# Mutating a helical minibinder against HmoA

The starting design was an 88-residue minibinder that rested its third, fourth and fifth helices against a helical patch on the bacterial heme-degrading monooxygenase HmoA. All structures here were generated by a model, and the effects on binding were predicted from those interfaces rather than measured.

Target sequence: MIHIWATVEIGDLEKFVGVFATAGARARRQHGSRSSRVFAVPGDPSQVRVLFEWDSREAFEGFLNDPEVRATMQSSGTVGRPDFLFLDALADLPG

Starting binder: SGFADKLLEKLAERTSGRVAREARRLRREYRRARGAERKDEVIAELVEVAREALDEDPELVEDIFGELYAEMTEEEREEFEEIVRRLQ

In silico complex, binder last:
Amino acid sequence: MIHIWATVEIGDLEKFVGVFATAGARARRQHGSRSSRVFAVPGDPSQVRVLFEWDSREAFEGFLNDPEVRATMQSSGTVGRPDFLFLDALADLPG
Amino acid sequence: SGFADKLLEKLAERTSGRVAREARRLRREYRRARGAERKDEVIAELVEVAREALDEDPELVEDIFGELYAEMTEEEREEFEEIVRRLQ
């Protein structure tokens, strides 16, 4: 399992959430997504951050390359391609 | 009351046929439900109706979720997240 920090520019928050929570959720699960946490950037309504947990880097890359996923992302209220940072978990500490 | 109530209302109002009839039925059951167990049973059926609606008209359902998210209260967030999780 890996973590991915996505930096996403959005033009329409309602559209982004509507797609992300429905068609996007199904597509992510089909490709091995385990969880998604979505964050606003205070003071910048055009910016969203997502922390993904995914089965593997290969599964995530397969997701990004799926034509249906690409079509969904094009209609999702996002601007351009998100930036993705691949992360390995180091520790999960209380507090 | 909860996010499920609002979702069922929007589905009943904005769809037709089986989805709309099931949404109206489930909304009555949700509003009458006593205790978390019965509400969870209704939510499980809601998820299946929402999947059917997504298959028939994905853009409509996406719009409904976006609109409800925009007006969502903190009290409704847990139920929203549960429904989204089950839709996967």

Binder helix 4 ran along the patch, with F65 against target T22, Y69 against V17 and A70 against E14. Its E62 lay over target G18 and V19, and both E62 and D63 formed salt bridges with target K15. From helix 3, L54 met target T22 and D55 paired with R26. On the other flank, V84 of helix 5 touched target A21, and the terminal Q88 lay against target A25 and R29.

## Y69W

Given Y69W, the model expected greatly improved binding, and the mutant became the reference, the design on which further mutations were made and judged. The tyrosine in helix 4 had rested on target V17 alone, whereas tryptophan kept V17 and also reached L13. Its larger ring system presumably buried more of this hydrophobic pair.

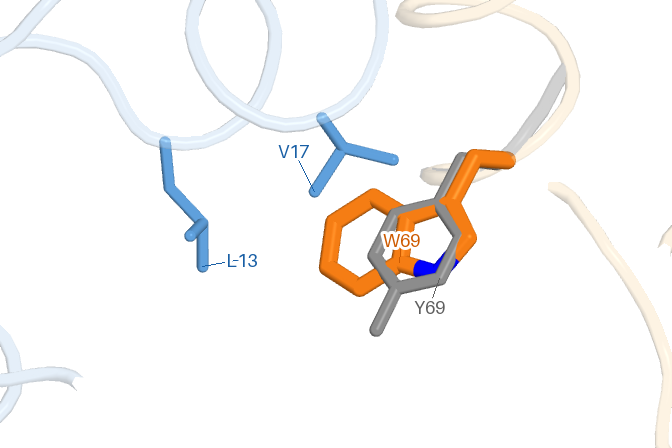
Y69W beside target L13 and V17, with the old side chain in gray, the new one in orange and target residues in blue. Each close-up shows one of several predicted models, with close polar atoms joined by dashes; the text goes by what most predictions agree on, which may be fewer bonds.

## L54A

Relative to the reference, L54A made the predicted interaction weaker, and it was not kept. The leucine in helix 3 had leaned on target T22 and R26, but alanine held no lasting contact. The salt bridge from binder D55 to target R26 also disappeared, suggesting that the leucine helped hold the arginine in place.

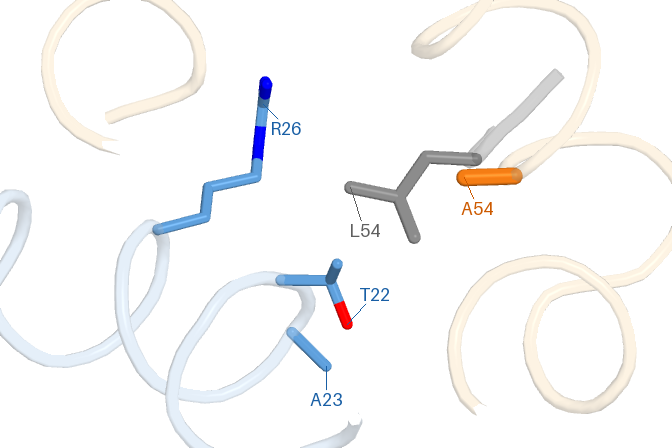
L54A with target T22, A23 and R26.

## D55E

The computed outcome of D55E was negative for binding, so aspartate stayed. Glutamate carried the same charge, yet it lost the salt bridge to target R26 and found no other steady partner. The extra methylene probably put the carboxylate out of register with the arginine.

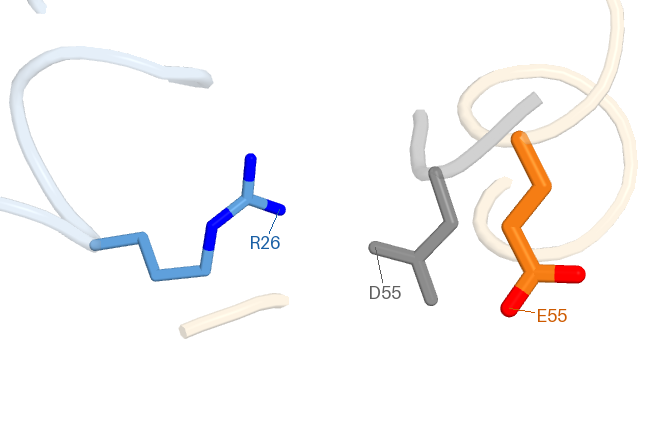
D55E with target R26.

## E62G

With E62G, binding was predicted to improve, and this design became the reference. In the preceding model, E62 had lain on target G18 and V19 without its original salt bridge to K15. Glycine only grazed target G18, V19 and T22, but binder L54 now reached target A23 and binder V61 met T22. Although glycine usually costs a helix some stability, removing the side chain may have let the two surfaces settle closer.

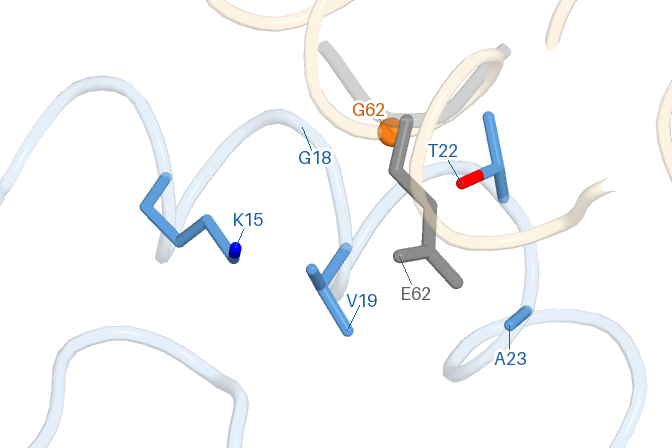
E62G facing target K15, G18, V19, T22 and A23.

## F65H

For F65H, the model expected sharply diminished binding, and the mutation was dropped. Phenylalanine had sat against target T22 in the middle of the interface. With histidine, the binder could not be placed reliably, so there were no new contacts to read. A smaller, more polar ring was plausibly a poor fit for this sheltered position.

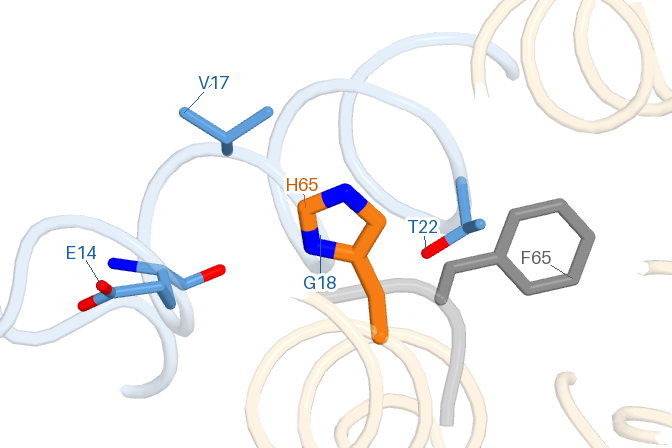
F65H with target E14, V17, G18 and T22.

## L54A+D63S+G66V

L54A+D63S+G66V made the modelled interaction much weaker than that of the reference, which stood. The binder shifted on the target. A54 kept target T22 but gave up A23 and R26, and S63 traded the salt bridge with target K15 for contact with E14. V66 pressed on target V17, where glycine had only brushed E14 and G18.

Elsewhere, binder D55 lost target R26 and binder V61 lost T22, while F65 gained target A21. Binder E59 still touched target K15 but lost its salt bridge there and approached the like-charged target D12. Valine may have wedged the helices out of position, but L54A had already been unfavorable alone, and the three contributions could not be separated.

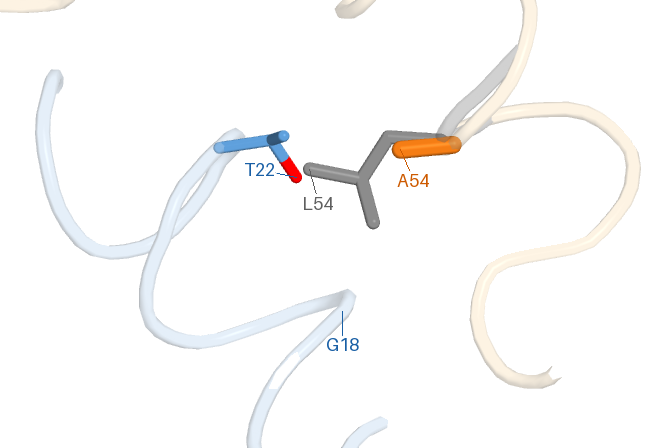
L54A with target G18 and T22, the old binder superimposed on the new pose.

## I83V

Computed against the reference, I83V came out about flat for binding and was not carried forward. Neither residue at this helix 5 position engaged the target steadily, which probably explained why losing a methyl group mattered so little.

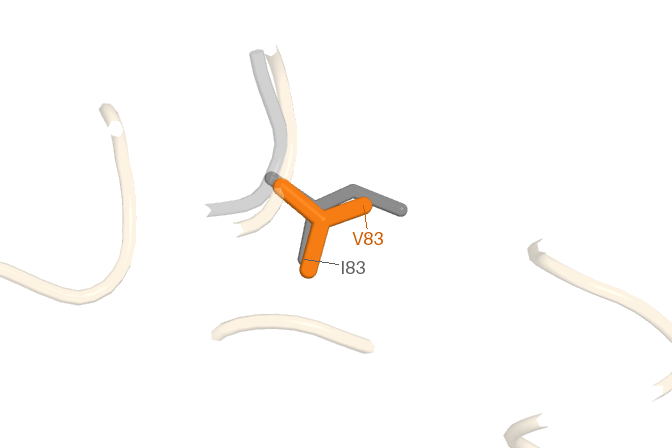
I83V, with no target residue near enough to be drawn.

## D63E

With D63E, predicted binding was essentially untouched, and the reference kept aspartate. D63 had formed a salt bridge with target K15, whereas glutamate had no persistent contact. The same lengthening had been costly at binder position 55, so the K15 pair appeared to contribute less than the R26 pair.

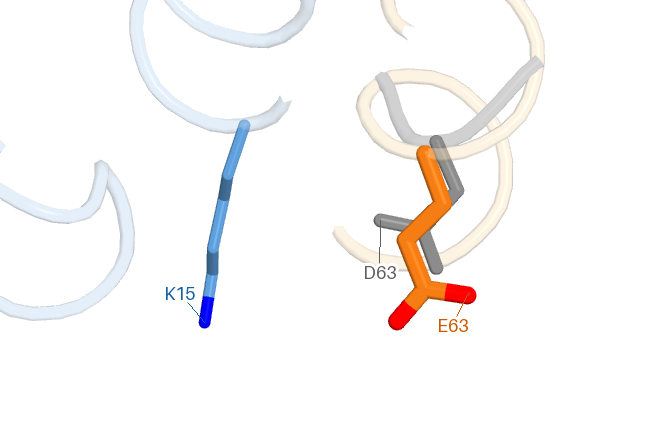
D63E with target K15.

## W69M

Given W69M, the model expected greatly diminished binding, and tryptophan stayed. Methionine touched target V17 and A21 but not L13. Helix 5 also loosened, with V84 leaving target A21 and L87 leaving target T22. A flexible hydrophobic chain apparently could not replace the broad, rigid indole.

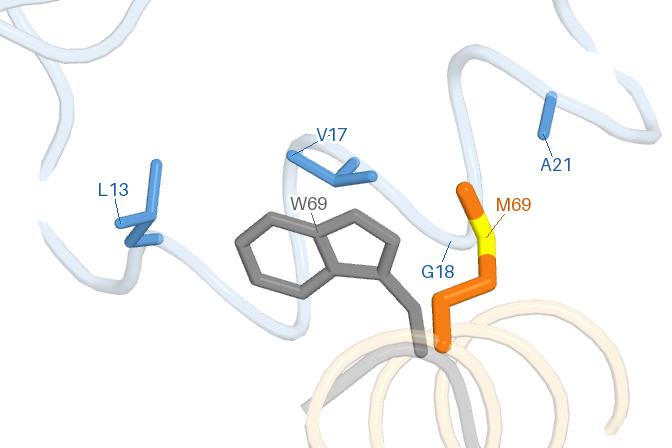
W69M among target L13, V17, G18 and A21.

## D55L+V61L+F65N

Relative to the reference, D55L+V61L+F65N made the predicted interaction far weaker, and none of the three was kept. Binder D55 had paired with target R26, and V61 and F65 had both rested on target T22. The mutant yielded no trustworthy binding mode. This echoed the polar substitution in F65H, although the lost charge at 55 or the added bulk at 61 could also have contributed.

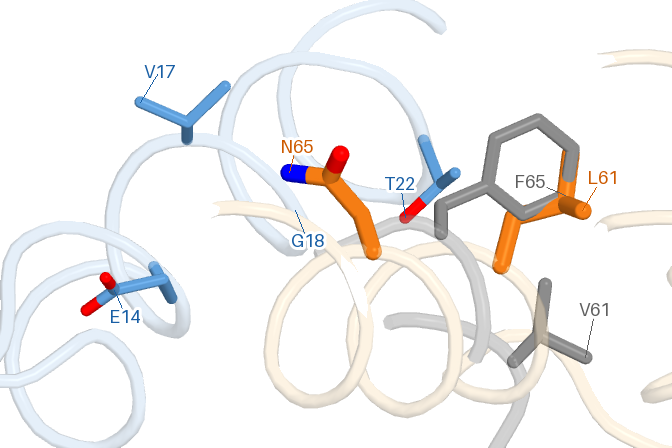
F65N and V61L with target E14, V17, G18 and T22.

## F65Y

The computed outcome of F65Y was strongly negative for binding, so phenylalanine remained. Both rings lay against target T22, and the contacts did not explain the loss. One possibility was that the added hydroxyl lacked room or a hydrogen-bonding partner, consistent with the poor showing of the other polar residues tried here.

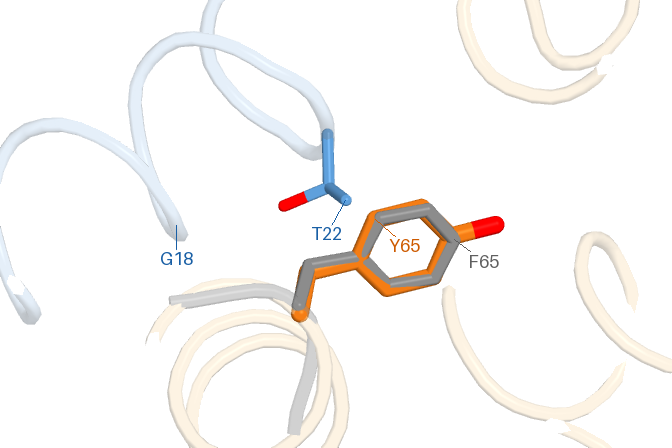
F65Y with target G18 and T22.

## E45S

With E45S, binding was predicted to stay about the same, and the reference was unchanged. Neither glutamate nor serine at this helix 3 position held on to the target, so the charge seemed to matter little to the interface.

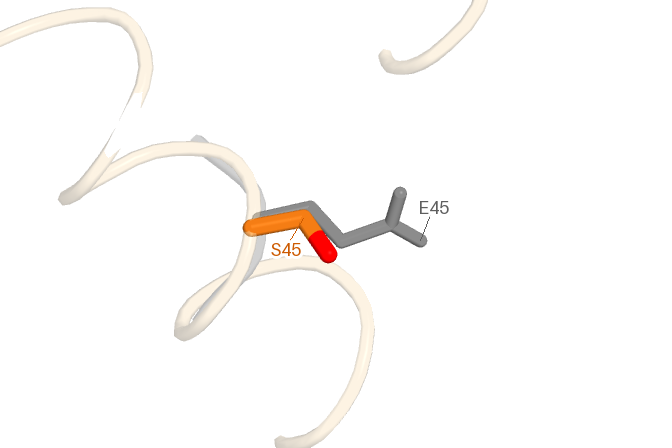
E45S, with no target residue within drawing range.

## D40E+R85N+Q88W

For D40E+R85N+Q88W, the model expected improved binding, and all three entered the reference. The terminal Q88 had touched target A25 and R29 and hydrogen-bonded to R29. Tryptophan instead spread over target T22, A25 and R26 and hydrogen-bonded to the backbone of A21. Binder N85 gained a backbone hydrogen bond with target R29, where arginine had made no steady contact, and position 40 stayed out of the interface.

Meanwhile, binder L87 lost target T22, and binder E67 came close to the like-charged target E14. The new C-terminal contacts probably outweighed those changes, but no mutation was tested alone.

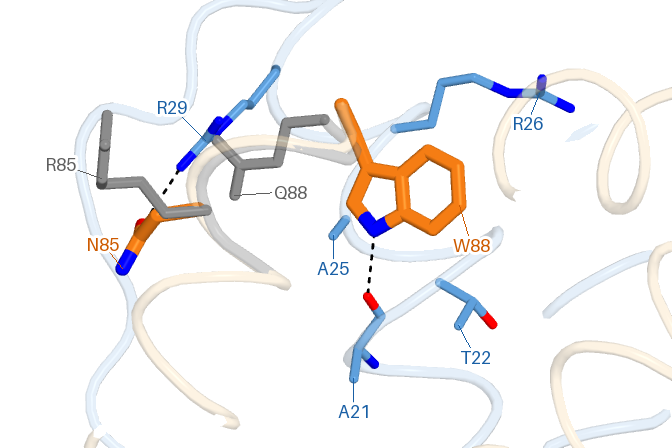
Q88W and R85N with target A21, T22, A25, R26 and R29.

## M72A+V84L+W88Q

M72A+V84L+W88Q made the modelled interaction weaker, and the reference stood. Loop position 72 had no stable target contact either way, and L84 met target A21 as valine had. The restored Q88 touched only target R29, with a backbone hydrogen bond, giving up the tryptophan's contacts with A21, T22, A25 and R26. This supported a role for W88, though the two accompanying mutations prevented a clean assignment.

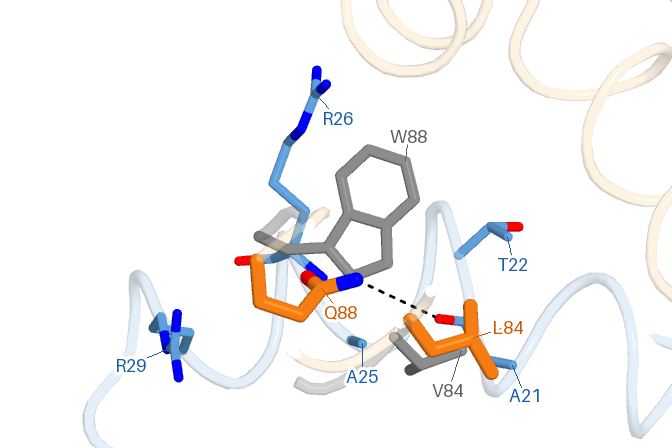
W88Q and V84L with target A21, T22, A25, R26 and R29.

## W69L

Computed against the reference, W69L was strongly negative for binding and was discarded. Leucine retained target V17 but lost L13, and binder V84 again came away from target A21. As with methionine, hydrophobicity without the reach of the indole seemed insufficient.

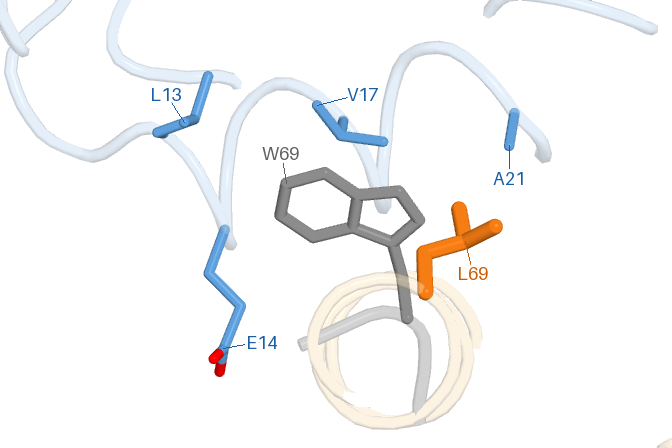
W69L with target L13, E14, V17 and A21.

## W69F

With W69F, binding was predicted to be compromised, and tryptophan was retained. Phenylalanine covered target V17 but missed L13, and relief of the close approach between binder E67 and target E14 did not compensate. The loss was milder than with methionine or leucine, suggesting that a flat, nonpolar ring recovered part of what tryptophan provided.

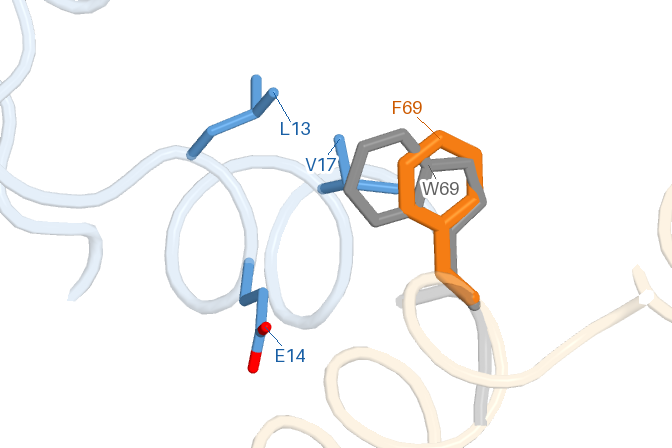
W69F with target L13, E14 and V17.

## The final design: D40E+E62G+Y69W+R85N+Q88W

The best design combined Y69W, E62G and D40E+R85N+Q88W. Its interface was modelled with confidence, and it was predicted to bind far better than the start.

Final binder: SGFADKLLEKLAERTSGRVAREARRLRREYRRARGAERKEEVIAELVEVAREALDEDPELVGDIFGELWAEMTEEEREEFEEIVNRLW

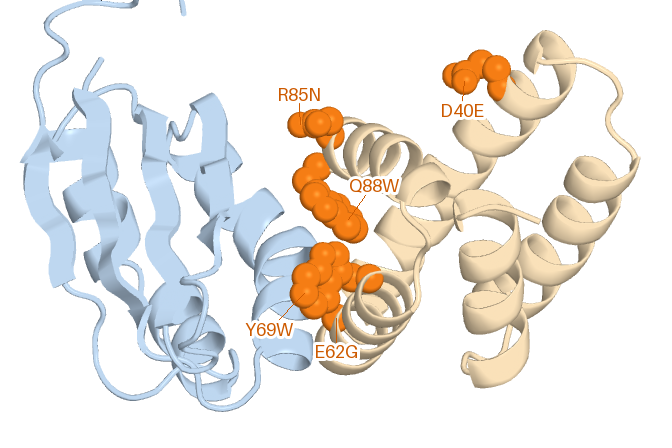
The whole final complex, with the target in pale blue, the binder in pale orange and side chains that differ from the start as orange spheres.

## What HmoA wanted from a binder

The predictions favored a nonpolar cluster around target T22, built from binder L54, V61 and F65, together with tryptophan at 69, the only residue tried there that spanned target L13 and V17. Beside that cluster they preferred aspartate at 55 to pair with target R26, and glycine over glutamate at 62, opposite target G18 and V19. At the C terminus they favored W88 lying across target T22, A25 and R26, with N85 near target R29, although that evidence came only from combined steps. Binder A70 and V84 added nonpolar contacts with target E14 and A21, but neither was tested alone.

The changes to avoid, by these predictions, were polar groups at binder position 65, smaller side chains at 69, trimming L54 to alanine and lengthening D55. Added bulk at 66 was suspect but unproven. The substitutions at 45 and 83, and even losing the salt bridge from binder D63 to target K15, made little predicted difference. What the models favored most was close hydrophobic fit along the target's helical face, supported by a well-placed salt bridge to its R26.